The target is a DUF86 domain-containing protein from Saprospirales.

Target sequence: MDNKIKQSLFDIENSIETVGEFMKEVNSFDEYLKHKMLRRAIEREIEIIGEAMNRILRVYPDIKIPDARKIIATRNKIIHGYDEVDDVVIYVIATKHLKDLRDSISKL

Starting minibinder sequence: HAETEEERERRRRRRNAMLAWIELAMSALAKFMKKVEAKGAPGGPPGLPALDDDDREDYREALRLYKRLANLKERLEREDDDQ

Here is the predicted structure of the unmutated complex.
Amino acid sequence: MDNKIKQSLFDIENSIETVGEFMKEVNSFDEYLKHKMLRRAIEREIEIIGEAMNRILRVYPDIKIPDARKIIATRNKIIHGYDEVDDVVIYVIATKHLKDLRDSISKL
Amino acid sequence: HAETEEERERRRRRRNAMLAWIELAMSALAKFMKKVEAKGAPGGPPGLPALDDDDREDYREALRLYKRLANLKERLEREDDDQ
């Protein structure tokens, strides 16, 4: 593993684990909507993942992580003008996409 | 107030970022639904008796969220065209 991106990969793995812990008691989107503080914490962890992915792509622009450039979009501040869209998107990323990302990173 | 060129560019960047997020989420849901389908009976709609209750419920939620995201994507695409 290249030392240049080792910390960024750790940051991603740590945030994925943190999201998993936060989501343990959430079994549906409707339940997710009830927990405002949880939603803000998940949003921050996903932004951290996007920031770390950007650092990785600066070193290895062609790294084999599916959808890496779309993941970088999550580093942009979440714009609450699309509140319904933000909540659904974040929930799906937290419960479905991060599992795929973890698997992709483990194969590096 | 007429929208400045800078304001228009900022709005376009926000829209494109949100579309990228929606596409990422829809792709993840599609992959999840395909995995659940592989557990179930071939050829039938998901939620058939070959899936256990938990898998059936997970699939139904995933499909509902997928359709919701598709509708949101279409609305974002129409709003840009209509503005």

Nothing here is measured in a lab: the structures and the effect of every change are computed predictions.

What happens when the binder takes Phe32Leu and Arg64Ala together? Phe32, in its first helix, lies against the target's Lys96, while Arg64, in its second, has no steady partner on the target.

Prediction: A large loss, so the starting sequence remains the working design. The mutant cannot be placed reliably on the target. Leucine may cover Lys96 less well than an aromatic ring does, but either change could be responsible.

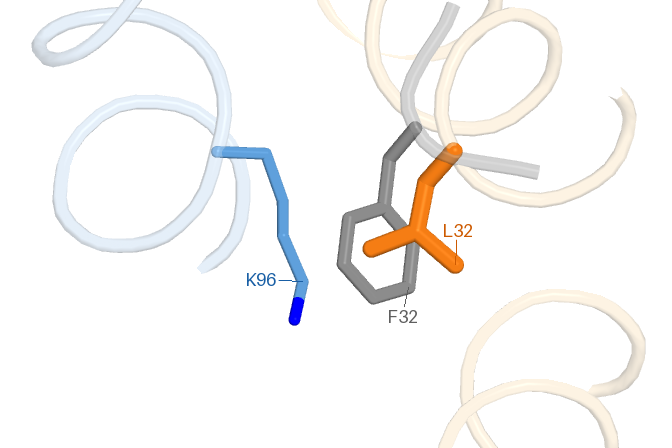
Phe32Leu beside the target's Lys96, with the old side chain in gray, the new one in orange and the target in blue. Each close-up shows one of several predicted models, with close polar atoms joined by dashes; the description keeps to bonds found in a majority of the models.

What does Met18Lys do? This first-helix methionine touches the target's Tyr82 and Val85.

Prediction: It brings a gain, and Lys18 enters the working design. The lysine keeps Val85, gives up Tyr82 and comes near the target's Lys77, a like charge. Meanwhile the binder's Trp21 gains a hydrogen bond to target Thr74. That bond, and perhaps the target's nearby Asp83 and Asp86, may outweigh the repulsion.

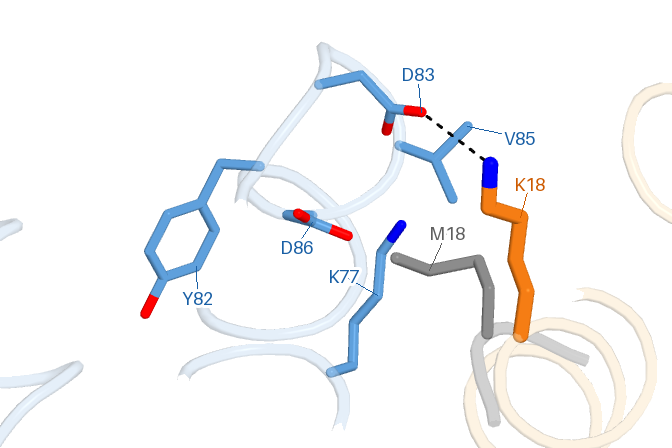
Met18Lys among the target's Lys77, Tyr82, Asp83, Val85 and Asp86.

How does Trp21Leu fare? Besides its hydrogen bond, the tryptophan rests against the target's Thr74, Ile78, Val89 and Ile90.

Prediction: The result is a loss, and Trp21 stays. Leucine reaches Thr74 and Val89 but cannot make the hydrogen bond, and the binder's Ala28 parts from target Lys96. In this setting, the smaller side chain seems to give up contacts with nothing in return.

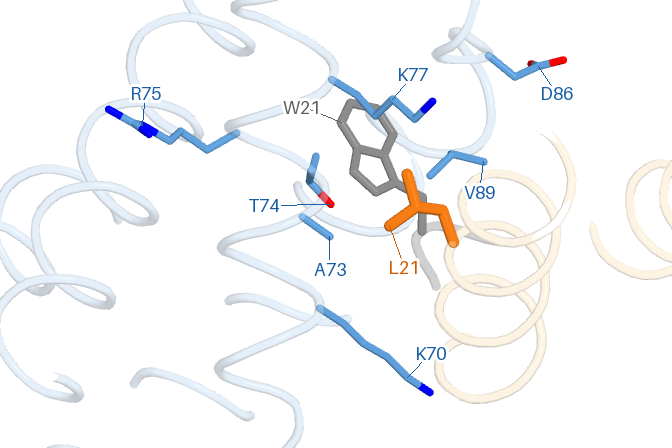
Trp21Leu with target residues including Ala73, Thr74 and Val89.

What follows from pairing Phe32Trp with Leu65Tyr? Phe32 meets the target's Lys96, and Leu65, in the second helix, meets its Phe29 and Tyr91.

Prediction: This mutant suffers a large loss and is dropped. No dependable bound arrangement emerges. Both new side chains are bulkier, so crowding is plausible, though it cannot be pinned on either.

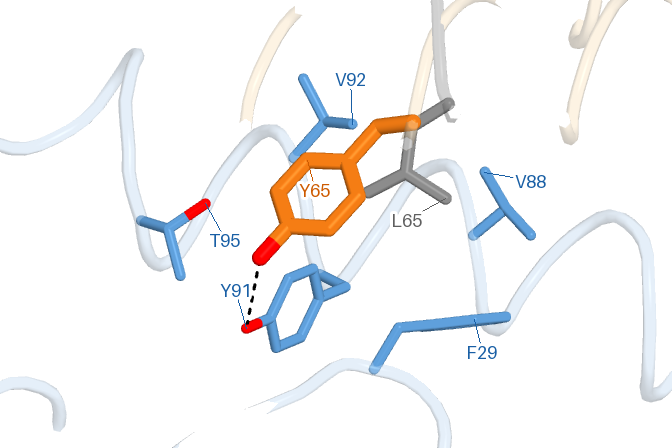
Leu65Tyr near the target's Phe29, Val88, Tyr91, Val92 and Thr95.

And Glu23Gln with Ala28Tyr, both in the first helix? Glu23 forms a salt bridge with the target's Lys70, and Ala28 sits against its Lys96 and His97.

Prediction: Another large loss, and neither change is kept. The binder's placement becomes uncertain. Glutamine removes a charge pair and tyrosine puts a ring where a methyl group fitted, so either or both may be at fault.

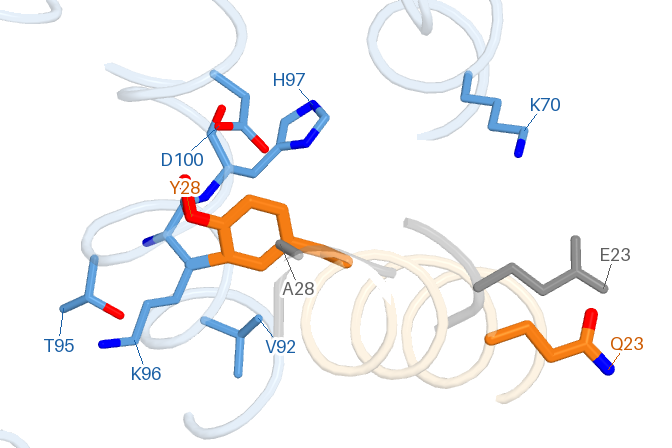
Ala28Tyr and Glu23Gln with target residues including Lys70, Lys96 and His97.

What comes of Leu72Glu? This second-helix leucine leans on the target's Val85.

Prediction: A gain, which adds Glu72 to the working design. The glutamate still touches Val85, but it approaches the like-charged target Asp83, and the binder's Trp21 loses its hydrogen bond to target Thr74. These contacts do not explain the improvement.

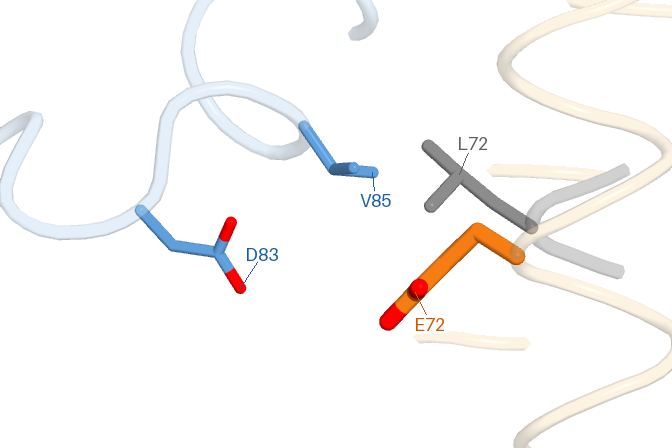
Leu72Glu beside the target's Asp83 and Val85.

What if Trp21Leu comes with Arg68Ile? Trp21 now touches the target's Ala73, Thr74, Ile78 and Val89, and hydrogen-bonds to the backbone of Ala73. Arg68, in the second helix, makes a salt bridge with target Glu84.

Prediction: The pair yields a gain, and both changes are carried forward. Leu21 settles against the target's Ala73, Thr74 and Ile79, while Ile68 only grazes its Glu84, Val85 and Val88. Elsewhere in the binder, Arg14 picks up target Ile78, Arg64 forms a salt bridge with target Asp30, and Ala25 loses touch with target Val89. The binder may be seating itself a little differently. Trp21Leu alone gave a predicted loss, but that was without Glu72, so the credit cannot simply go to Ile68.

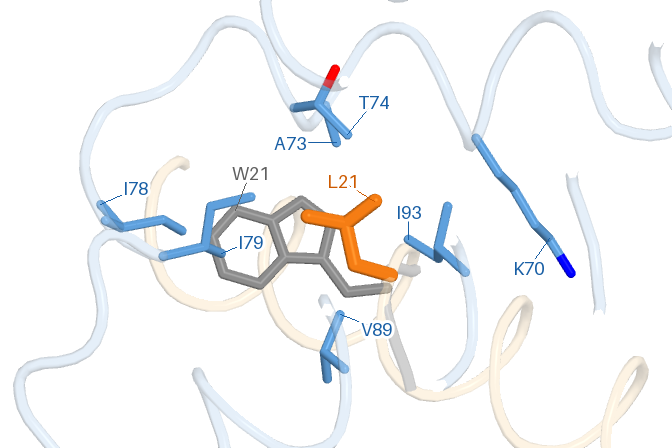
Trp21Leu with target residues including Ala73, Thr74, Ile78 and Ile79.

What is the effect of Arg14Leu? This first-helix arginine lies along the target's Ile78.

Prediction: Essentially no change, and Arg14 stays. Leucine touches Ile78 too, which suggests a contact made by the carbon chain with no need for the charge.

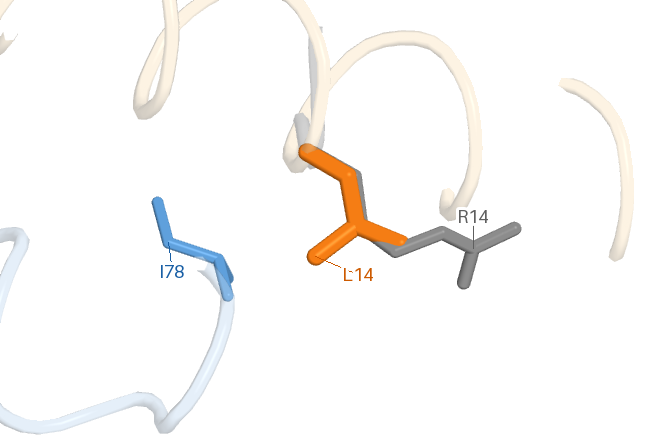
Arg14Leu next to the target's Ile78.

What about Arg64Met, which replaces the arginine paired with the target's Asp30?

Prediction: The mutant comes out level and is not adopted. Methionine finds no lasting partner, so the salt bridge probably adds little, as is common for charge pairs exposed to water.

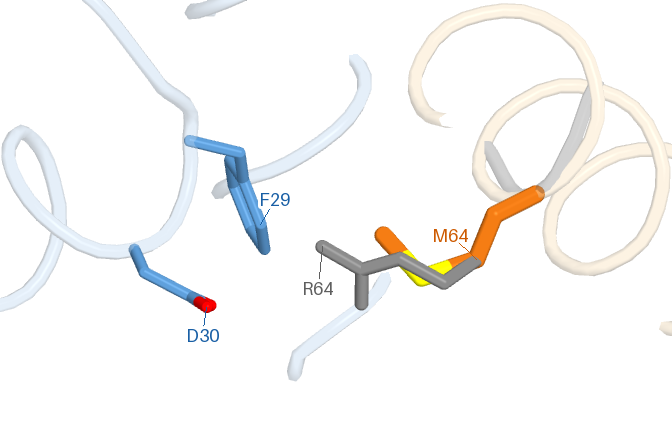
Arg64Met near the target's Phe29 and Asp30.

How does the binder respond to Glu5Pro? Glu5, early in the first helix, makes no steady contact with the target.

Prediction: Neither gain nor loss, so Glu5 remains. Proline makes no contact either. It often disrupts helices, but is probably tolerated this close to the start of one.

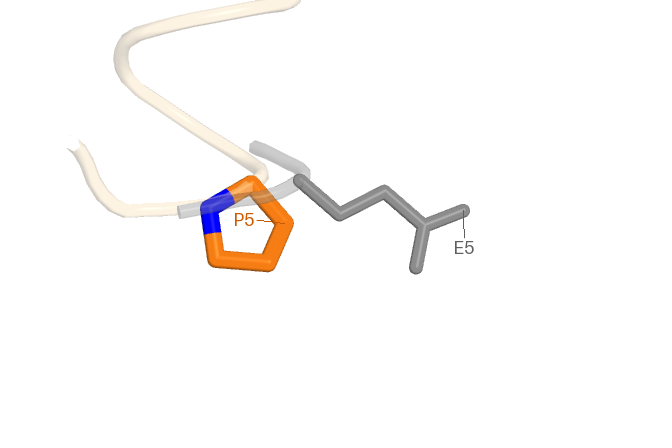
Glu5Pro, with no target residue close enough to draw.

What does Asp58Glu bring? This second-helix aspartate has no regular target partner.

Prediction: No real difference, and the working design stands. Glutamate keeps the charge, and its extra length finds nothing to hold on the target.

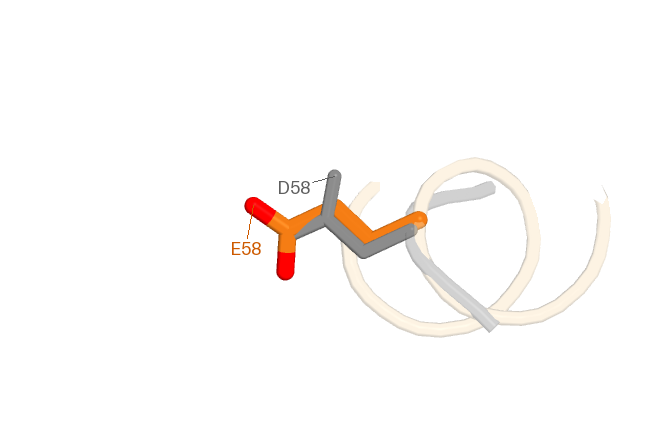
Asp58Glu, with no target residue nearby.

And Pro42Thr? The proline lies in the loop between the helices and does not engage the target.

Prediction: The outcome is about even, leaving Pro42 in place. Threonine also stays clear, so the interface seems not to depend on a rigid residue here.

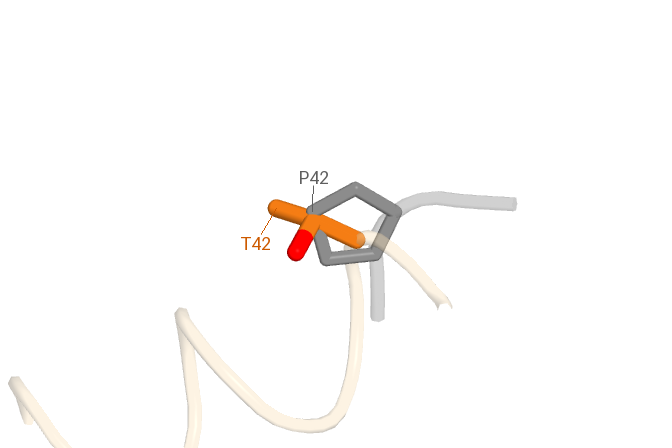
Pro42Thr, with no target residue in view.

What happens with Ala25Thr? This first-helix alanine touches the target's Val92.

Prediction: The loss is large, and Ala25 is retained. The mutant has no trustworthy position on the target. A branched, polar side chain probably fits poorly in a tight hydrophobic spot, and threonine also suits a helix less well than alanine.

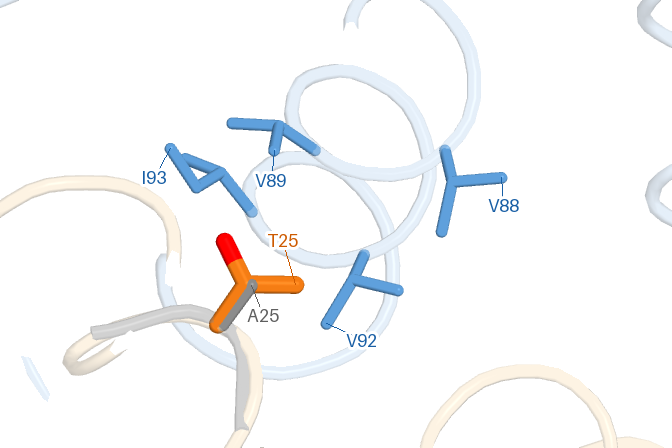
Ala25Thr, laid onto the earlier design's pose, among the target's Val88, Val89, Val92 and Ile93.

What does the charge reversal Arg10Glu do? Arg10, in the first helix, has no consistent contact with the target.

Prediction: Little changes, and Arg10 stays. Glutamate finds no partner, and the binder's Arg14 slips off target Ile78, suggesting that this contact is a minor one.

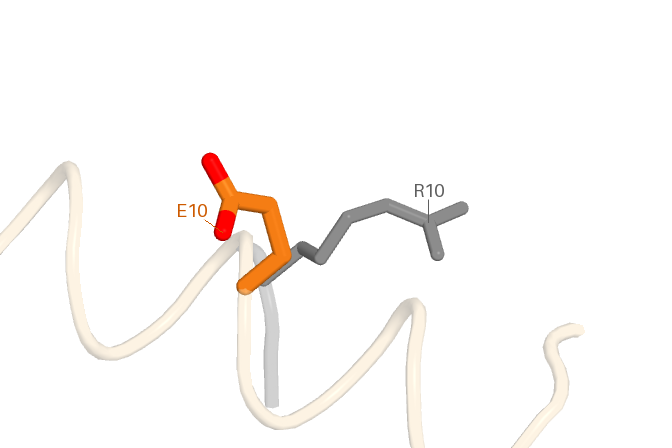
Arg10Glu, with no target residue close by.

How about Gly44Ala, at a loop glycine with no steady hold on the target?

Prediction: A tie, so Gly44 remains. Alanine adds no contact, and the loop apparently has room for its methyl group.

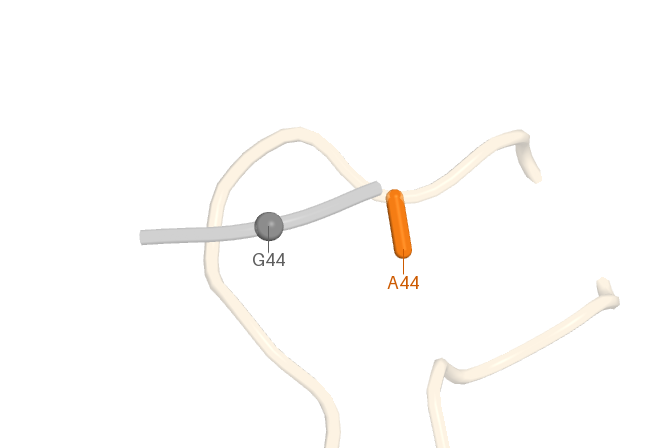
Gly44Ala, with the old binder laid onto the new pose and no target residue nearby.

What follows from Ala38Glu? Ala38 sits late in the first helix, without a target partner.

Prediction: The mutant does about as well and is set aside. Its glutamate forms no lasting contact, which may be why the added charge matters so little.

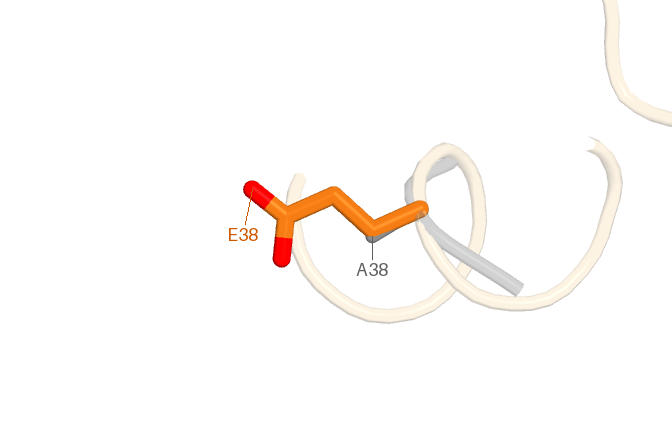
Ala38Glu, with no target residue near enough to show.

How does Arg14Lys compare, given that Arg14 touches the target's Ile78?

Prediction: Much the same, and arginine stays. Lysine keeps the contact, as leucine did, so several side chains with a stretch of carbon seem to serve.

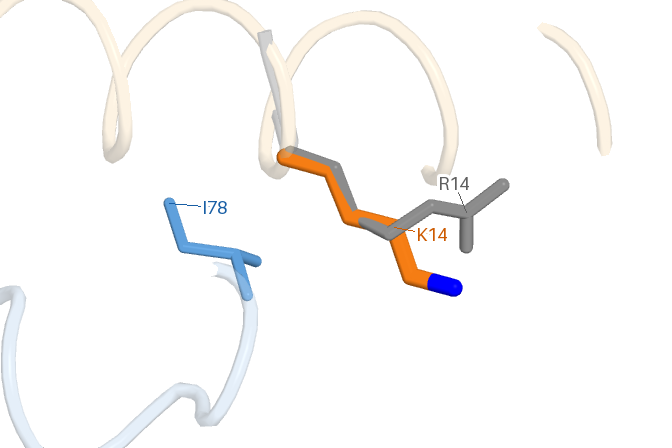
Arg14Lys beside the target's Ile78.

What do Arg60Ala and Gln83Asp do together? The binder's Arg60 is in the second helix and its Gln83 ends the chain, neither in steady contact with the target.

Prediction: They make no appreciable difference and are not kept. Neither new residue engages the target. The binder's Ala17 gains a contact with target Ile78, apparently of little value.

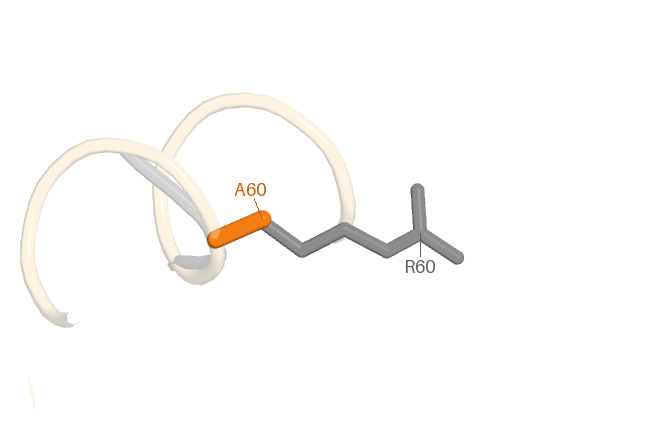
Arg60Ala, with no target residue within drawing range.

What of Pro45Val with Asp53Ala? Pro45 is in the loop and Asp53 in the second helix, both without a regular target partner.

Prediction: The result is level, and the working design is unchanged. Both replacements stay off the target, which likely explains the lack of effect.

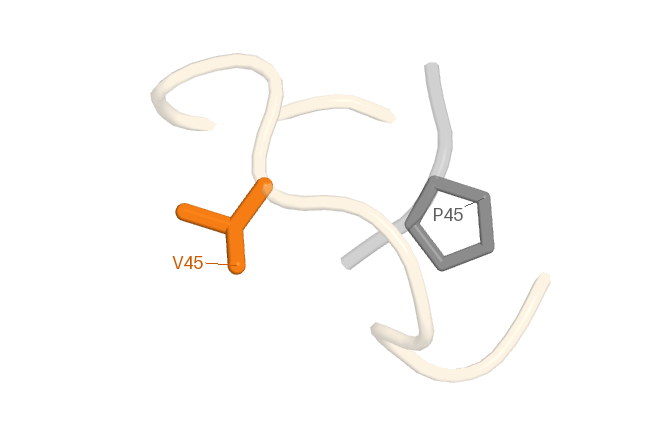
Pro45Val, with the old binder laid onto the new pose and no target residue in view.

The best design overall carries Met18Lys, Trp21Leu, Arg68Ile and Leu72Glu, for a large predicted gain over the start and a confidently modelled interface.

Final sequence: HAETEEERERRRRRRNAKLALIELAMSALAKFMKKVEAKGAPGGPPGLPALDDDDREDYREALRLYKILANEKERLEREDDDQ

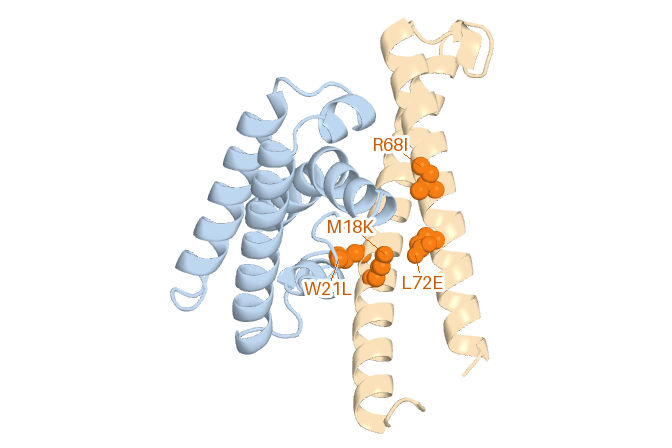
The whole final complex, with the target in pale blue, the binder in pale orange and the side chains that differ from the start as orange spheres.

So what does this target want from a binder? The predictions favor a first helix with a closely fitted hydrophobic face. Leu21 meets the target's Ala73, Thr74 and Ile79, Ile22 its Val85, and Leu24 a patch including its Ile71, Ile93 and His97. Ala25 and Leu29 cover target Val92, while Ala28 and Phe32 lie against target Lys96. From the second helix, Leu65 and Leu69 cover the target's Phe29, Val88 and Tyr91, and Glu61 hydrogen-bonds to that tyrosine and to the backbone of Phe29.

Around this core, the favored design offers complementary charges: Lys18 ends up paired with the target's Asp83 and Asp86, Glu23 with its Lys70, and Lys31 with its Asp100. Glutamate is preferred to leucine at binder position 72, and Leu21 is favored in the company of Ile68 and Glu72. Binder positions 14 and 64, the loop and the other sites tried away from the interface appear to offer little leverage.

The predictions argue most clearly against enlarging the binder's Ala25 to threonine. They also advise keeping its position 23 acidic, 28 small, 32 a phenylalanine and 65 a leucine, although those warnings rest on paired changes.